The starting design was a 79-residue helical minibinder that rested its third and fourth helices against a loop-rich face of a DUF4352 domain-containing protein from Bacillus. All the structures and binding effects described here were computed, and none was measured at the bench.

Target sequence: MLYQNPPLIEVNQEQDHNGYKMIVKKIEIADKETLVYFTAKNDATAAFNFYDFNSKLIVNGQQLEYQDNYEAKYPKIPQGMMPGVTSDAVLTFPKLPIEQGELQLILEGSSENYDITLEPFNYKIKF

Starting binder: SLLDEIYALADKFPDEKVQAEGRFLVRKAEKASGLEQFDLMMEALKYLFIQAEGSISLQKQVYSLIKKDFREYKEFKAQ

Here is the predicted structure of the unmutated complex.
């Protein structure tokens, strides 16, 4: 067996909304799924809630459905992530077709400070 | 009301301890007003959100109420 290395898209893009930082590191196209590796950093003053189930991956005008893969035990952003905390996490989506193009990733979270409304973290990624 | 909706959502959780704690937090918020009431509603929603781990259905329902809570806060502040 001499083949297999899954295609890997290096991303390394950061979005910063009000001190809540979301860094998309890379996207792995595995045999049956797409894995999004990212880091959340809370450099604000209130806790952060990440809504993984609302994450969107859009390619060729079609949205891939977020997959809930609890049995795989991929790291998750903790609920109520406190100021000063950095956490790595992985999101799972259905497998991307291997094509040139652009994908859009949309991540959503909120501040526990009512006076802060966070825009979605939006990434455009060419591959 | 949003407090009634949070109370009803707490009763949908399978764990009786979660139901009881959710109801307690809602009743605590019911006794407050103004900004304090919003802080206590967020405490209730945050608790339920943590307890909804492992259930996308419950997570989405809590999320929907969190969004409604932020909208009501903005309306309250605009007065």
């Amino acid at each position: 067996m001499l083949y297999q290395n899954p295609p890997l898209i290096e991303v390394n893009q950061e979005q910063d909304h009000n001190g809540y930082k979301m860094i998309v590191k890379k996207i792995e196209i595995a045999d049956k799924e797409t894995l999004v590796y990212f880091t959340a950093k809370n450099d604000a003053t209130a806790a952060f809630n990440f809504y993984d189930f609302n994450s969107k991956l859009i390619v060729n005008g079609q949205q891939l459905e977020y997959q809930d893969n609890y049995e795989a035990k991929y790291p998750k952003i903790p609920q109520g992530m406190m100021p000063g905390v950095t956490s790595d996490a992985v999101l799972t989506f259905p497998k991307l077709p291997i094509e040139q193009g652009e994908l859009q990733l949309i991540l959503e979270g909120s501040s526990e400070n009512y006076d802060i409304t966070l825009e979605p973290f939006n990434y455009k990624i060419k591959f | 009301s949003l407090l009634d909706e949070i109370y009803a959502l707490a009763d949908k959780f399978p764990d009786e301890k979660v139901q009881a704690e959710g109801r307690f937090l809602v009743r605590k918020a019911e006794k407050a007003s103004g900004l304090e009431q919003f802080d206590l509603m967020m405490e209730a929603l945050k608790y339920l959100f943590i307890q909804a781990e492992g259930s996308i259905s419950l997570q989405k329902q809590v999320y929907s109420l969190i969004k409604k809570d932020f909208r009501e806060y903005k309306e309250f502040k605009a007065q």

At one end of the site, the binder's Phe49, Ile56, Gln59, Lys60 and Tyr63 gathered around the target's Phe53, with Phe49 and Tyr63 also reaching its Tyr51. At the other, the binder's Phe38, Met42, Asp69, Phe70 and Tyr73 surrounded the target's Tyr114. Binder Lys46 and Lys67 formed salt bridges with target Glu112 and Glu108, respectively. Each variant was built on the best design up to that point, the baseline, and compared with it.

The first variant, Q59Y/Y63T, gave a large predicted loss, and the binder could no longer be placed with confidence. In helix 4, Gln59 had leaned on the target's Phe53, while Tyr63 had covered its Tyr51, Phe53, Asn54 and Glu108 and hydrogen-bonded to that glutamate. Threonine may have been too short to span this patch, or a ring at 59 too bulky, but the pair could not separate those explanations.

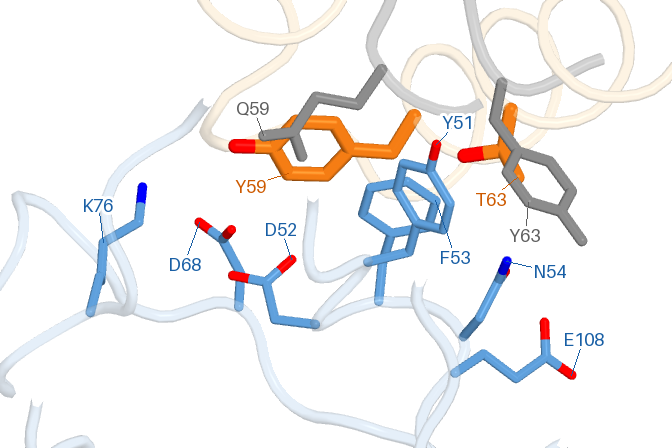
Q59Y/Y63T near target Tyr51, Phe53, Asn54 and Glu108, with old side chains in gray, new ones in orange and target residues in blue. Dashes in these pictures mark polar contacts in a single prediction; the discussion ignores those that don't recur across predictions.

I56L/F70L also produced a large predicted loss with no dependable binding mode. The binder's Ile56 had sat against the target's Phe53, Tyr66 and Asp68, and its Phe70 against Tyr114. Both positions stayed hydrophobic, so shape may have mattered, though either edit could have been responsible.

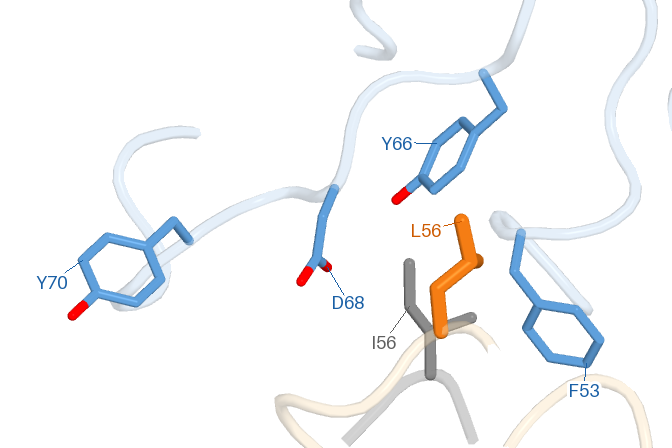
I56L beside the target's Phe53, Tyr66 and Asp68.

With D69N alone, the predicted loss was large, and the complex again became uncertain. Asp69 in helix 4 had touched the target's Tyr114 and formed a hydrogen bond with it. Asparagine is almost the same size but neutral, which suggested that the charged carboxylate, a stronger hydrogen-bond acceptor, was the important feature.

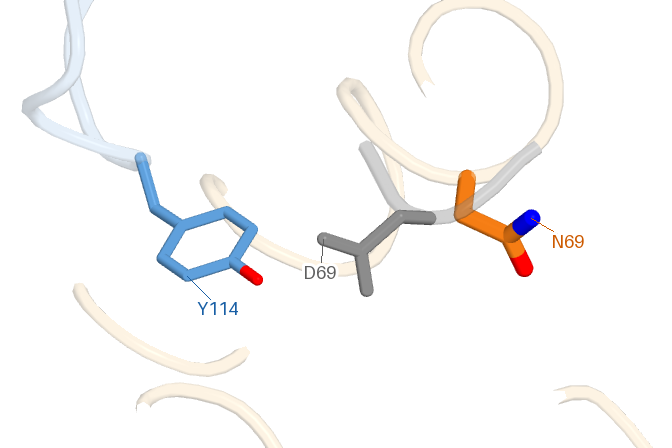
D69N beside target Tyr114, with the variant laid onto the earlier design's pose.

Y73L led to a large predicted loss and left no reliable pose to inspect. One helical turn past Asp69, the binder's Tyr73 had lain against the target's Tyr114 and Asp115, hydrogen-bonding to the latter. Leucine probably could not replace the broad, flat surface of the ring. The starting design remained the baseline.

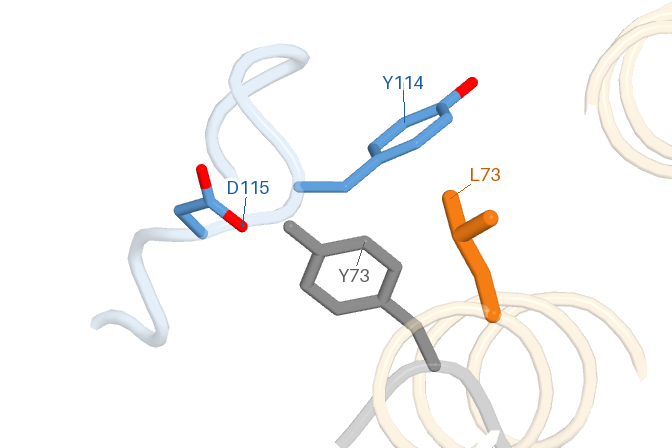
Y73L next to the target's Tyr114 and Asp115.

Next came I66L, a predicted gain. Ile66 in helix 4 had only grazed the target's Tyr51, whereas leucine settled against it. Leucine branches farther from the backbone and suits helices well, which may have helped it reach the ring. Although the binder's Ile56 lost touch with target Phe53 and Tyr66, this variant became the baseline.

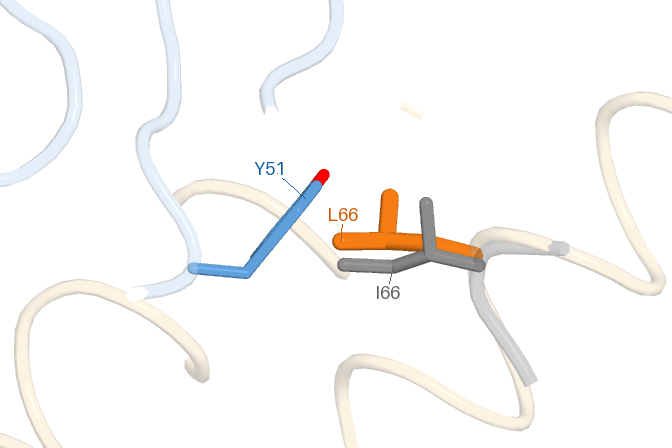
I66L beside the target's Tyr51.

S33E/L66I brought a large predicted loss. Binder position 33, in a loop, had no lasting contact with the target as serine or glutamate. Restoring Ile66 loosened the contact with target Tyr51, and the binder's Phe38 came away from Tyr114, although its Glu53 picked up a salt bridge to Lys76. The reversal fitted the previous result, but an indirect cost from Glu33 could not be excluded. Leu66 stayed.

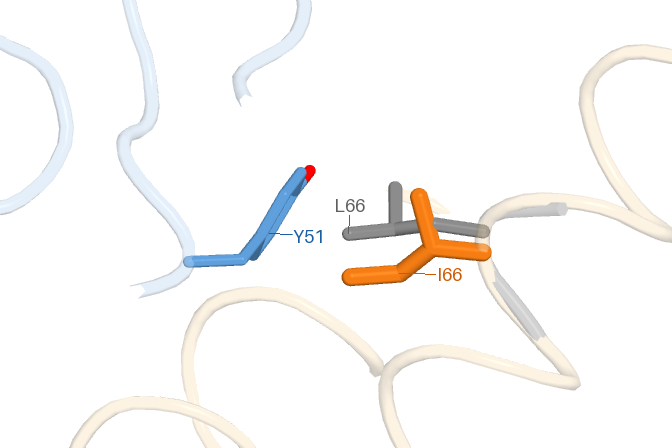
L66I beside the target's Tyr51.

For F70Y/Y73F, the result was a predicted loss. Both binder rings still lay against the target's Tyr114. The new Tyr70 added a hydrogen bond to the backbone of target Ser111, while Phe73 gave up the contact and hydrogen bond with Asp115. Moving a hydroxyl between these positions was a poor trade overall, though neither half was tested by itself.

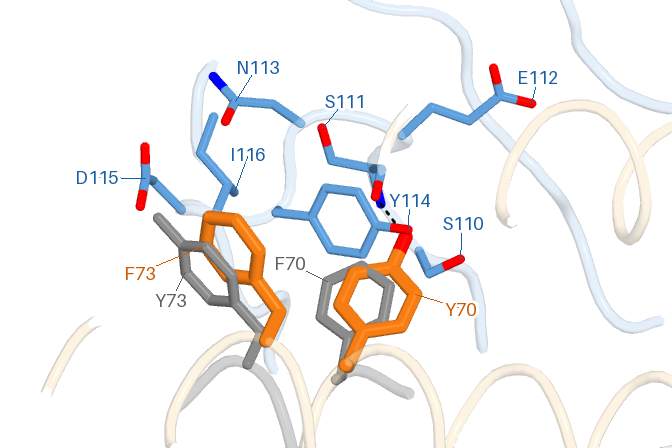
F70Y/Y73F along the target's Ser111, Tyr114 and Asp115.

F49Q/F70Q yielded a predicted gain. In helix 3, Phe49 had covered the target's Asn49, Tyr51, Phe53 and Gln79, while glutamine kept only Gln79 and hydrogen-bonded to it. Gln70 left target Tyr114 and just brushed Ile116 and Thr117. Salt bridges appeared from binder Glu53 to target Lys76 and from binder Lys67 to target Glu108. Removing the rings may have let the helices seat better, since the local contacts alone hardly explained the gain. Both edits entered the baseline.

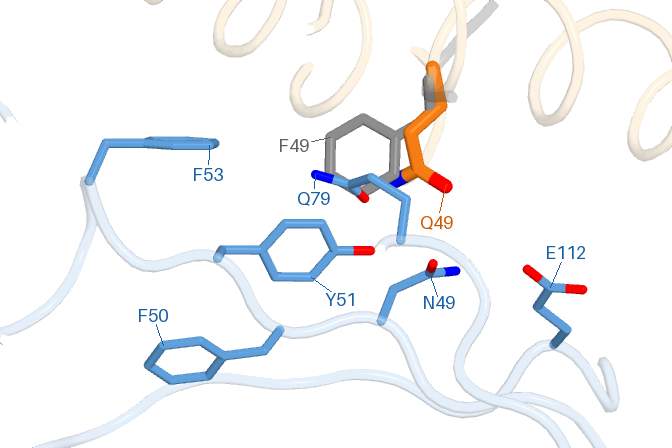
F49Q among the target's Asn49, Tyr51, Phe53 and Gln79.

K46P caused a large predicted loss. The binder's Lys46 had rested against the target's Glu112 and formed a salt bridge with it, but proline made no steady contact. The pose shifted, pulling binder Phe38 off target Tyr114 and breaking the bridge to Lys76, despite a new one from binder Lys77 to target Asp115. Besides removing a charge, proline lacks the backbone NH that helices rely on, so it may have distorted helix 3.

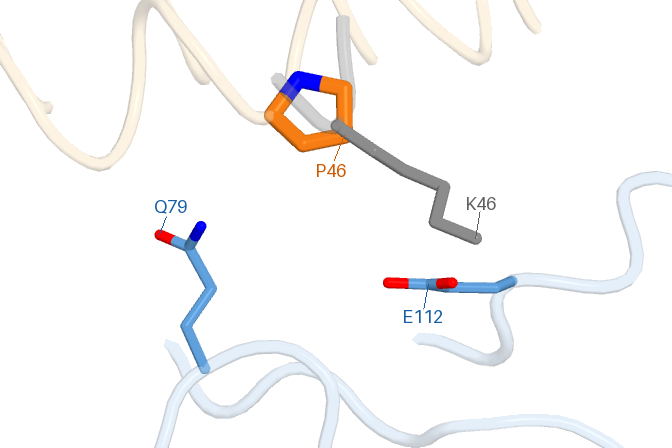
K46P near the target's Gln79 and Glu112.

A predicted gain followed from K74L. The binder's Lys74 had hydrogen-bonded to the target's Thr117, and leucine merely skimmed that loop. The more telling change came one turn away, where binder Gln70 now lay against target Tyr114 and hydrogen-bonded to its backbone and to Thr117. Removing the lysine seemed to let the glutamine take its place. Binder Tyr63 lost a hydrogen bond to target Asn54, but Leu74 was carried forward.

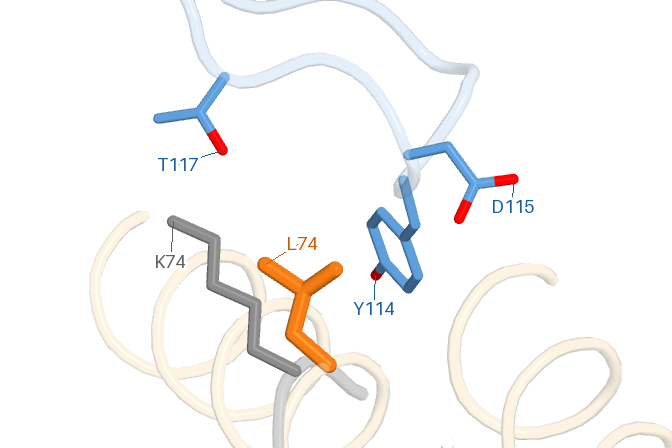
K74L facing the target's Tyr114, Asp115 and Thr117.

Y73W left predicted binding essentially unchanged. Tryptophan still covered the target's Tyr114 and Asp115 without the hydrogen bond to Asp115, and binder Ile56 regained contact with target Phe53. Set beside the leucine result, this suggested that an aromatic face mattered more than the hydroxyl. The baseline kept Tyr73.

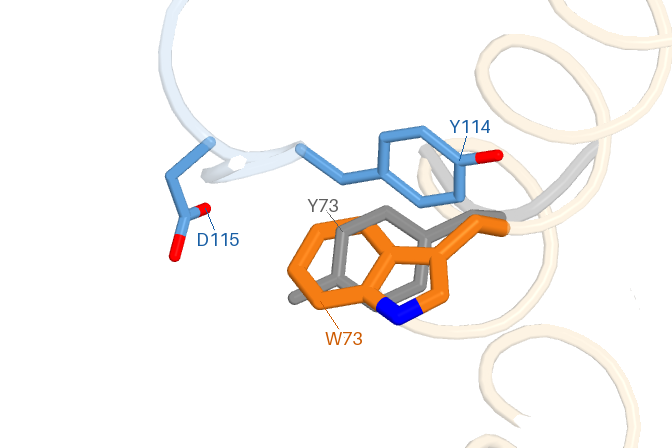
Y73W against the target's Tyr114 and Asp115.

Y63H came out as a predicted loss. Histidine preserved the binder's contacts with target Tyr51, Phe53 and Glu108, kept the hydrogen bond to Glu108, and even added one to Asn54. Those contacts did not explain the outcome. Perhaps the shorter, more polar side chain filled the space less well.

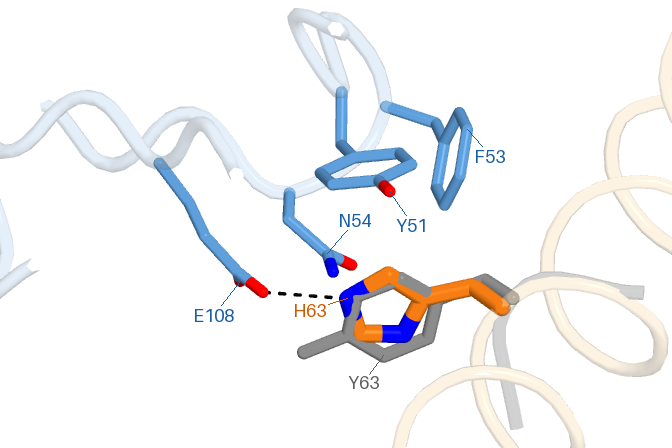
Y63H among the target's Tyr51, Phe53, Asn54 and Glu108.

Combining K46I/Y73W resulted in a large predicted loss. Isoleucine could not form the salt bridge to the target's Glu112 and made only glancing contact there, while Trp73 now touched Tyr114 alone. The binder's Gln49 and Ile50 also lost backbone hydrogen bonds with target Gln79. Because Y73W had been neutral on this same baseline, K46I was the likely cause, and the lysine seemed to matter even without a proline disturbing the helix.

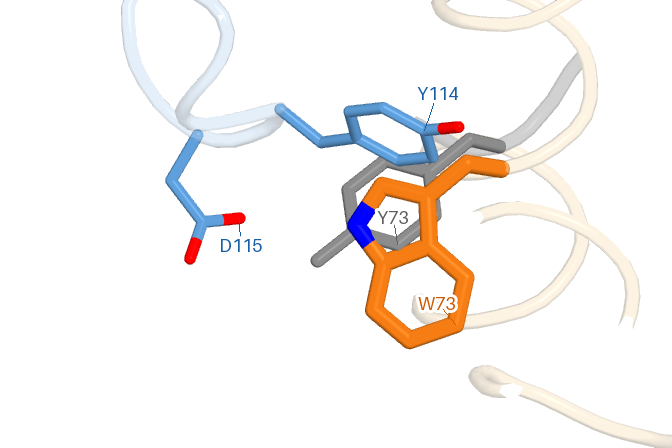
Y73W beside the target's Tyr114 and Asp115.

M42K/Q49M, both in helix 3, delivered a predicted gain. Lys42 retained methionine's contact with the target's Tyr114 and added a hydrogen bond to the backbone of Glu112. Met49 gave up a backbone hydrogen bond with target Gln79 but extended over Tyr51 and Phe53, as the original phenylalanine had, with a more flexible chain. Binder Ile56 returned to target Phe53, and binder Lys60 hydrogen-bonded to Asn54. Either edit could have helped, and the pair became part of the baseline.

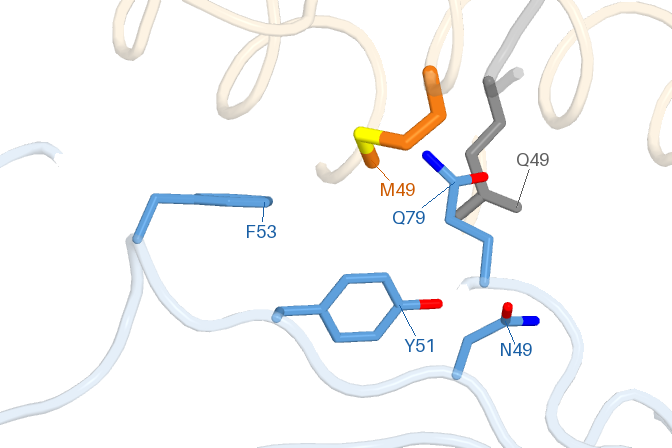
Q49M near the target's Tyr51, Phe53 and Gln79.

Q70F, which restored the starting residue, incurred a large predicted loss. The binder's Gln70 had been hydrogen-bonding to the backbone of target Tyr114 and Ile116 and to Thr117. Phenylalanine touched Tyr114 and Thr117 but could supply none of those bonds. This single edit supported the value of glutamine in this background, where the target loop apparently needed a polar partner.

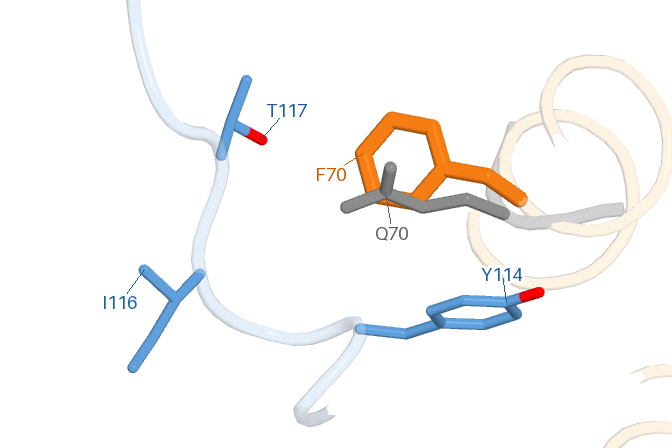
Q70F beside the target's Tyr114, Ile116 and Thr117.

Y63R/Y73F made no appreciable predicted difference. Arg63 still lay along the target's Tyr51 and Phe53 and formed a salt bridge with Glu108, as did the binder's Lys67. Phe73 kept target Tyr114 but let go of Asp115. Arginine plausibly had the reach that histidine and threonine lacked, although opposing effects of the two edits could have cancelled. Neither was adopted.

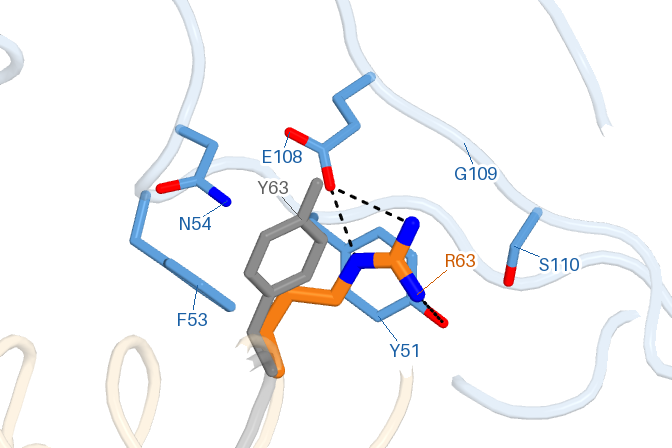
Y63R among the target's Tyr51, Phe53 and Glu108.

With K42W/Q59F there was a large predicted loss. Trp42 touched the target's Glu112 and Tyr114 but lacked the lysine's backbone hydrogen bond. Phe59 spread over target Tyr51, Phe53 and Gln79, while binder Met49 lost Tyr51 and Phe53 and binder Lys60 lost its bond to Asn54. The new ring at 59 may have crowded out the methionine, though the blame could not be assigned to one edit.

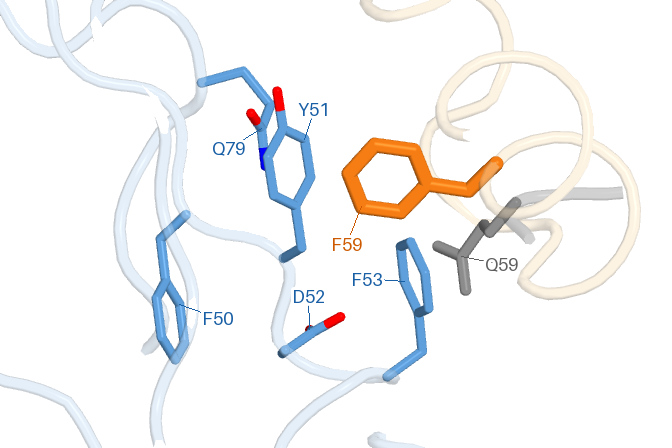
Q59F beside the target's Tyr51, Phe53 and Gln79.

I56V was about neutral for predicted binding. The smaller valine kept the binder's contacts with target Phe53 and Asp68 but no longer reached Tyr66, and binder Lys60 lost its hydrogen bond to Asn54. Those interactions appeared dispensable, and the baseline retained Ile56.

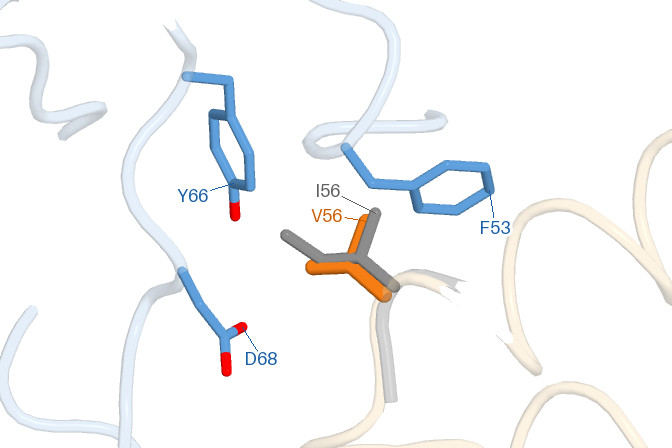
I56V near the target's Phe53, Tyr66 and Asp68.

The best design overall was therefore the one reached with M42K/Q49M. It differed from the start by M42K/F49M/I66L/F70Q/K74L and showed a large predicted gain over it, with a confidently modelled interface.

Final binder: SLLDEIYALADKFPDEKVQAEGRFLVRKAEKASGLEQFDLMKEALKYLMIQAEGSISLQKQVYSLLKKDQREYLEFKAQ

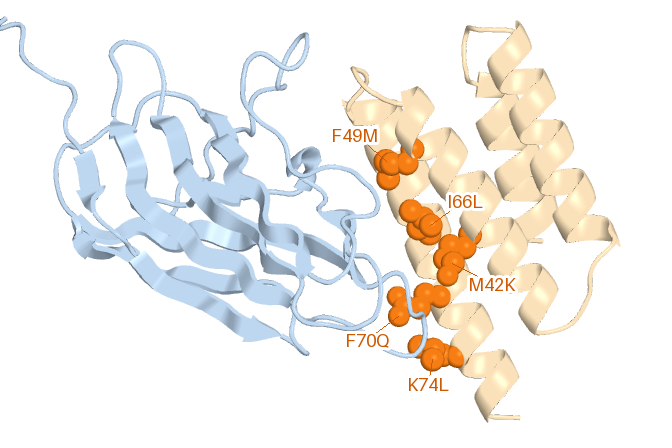
The whole final complex, with the target in pale blue, the binder in pale orange and side chains that differ from the start as orange spheres.

Around the target's Tyr51 and Phe53, the predictions favored leucine at binder position 66 and a long side chain at 63 that could also engage Glu108, namely tyrosine or possibly arginine. Isoleucine or valine served at 56. The best design also had flexible Met49 and Gln59 there, although neither was tested through a single edit.

Around the target's Tyr114, they favored a mix of packing and polar chemistry from the binder: a carboxylate at 69, an aromatic ring at 73, and glutamine at 70 to hydrogen-bond with the loop, apparently helped by leucine at 74. Lys46 paired with the target's Glu112, and Lys42, introduced together with Met49, reached that residue's backbone.

The edits to avoid, by these predictions, were replacing Lys46 with proline or isoleucine, neutralizing Asp69, putting leucine at 73 or histidine at 63, and returning phenylalanine to 70 once glutamine had engaged the loop. Aromatic rings at 42 or 59, leucine at 56 and threonine at 63 were also suspect, but appeared only in paired edits.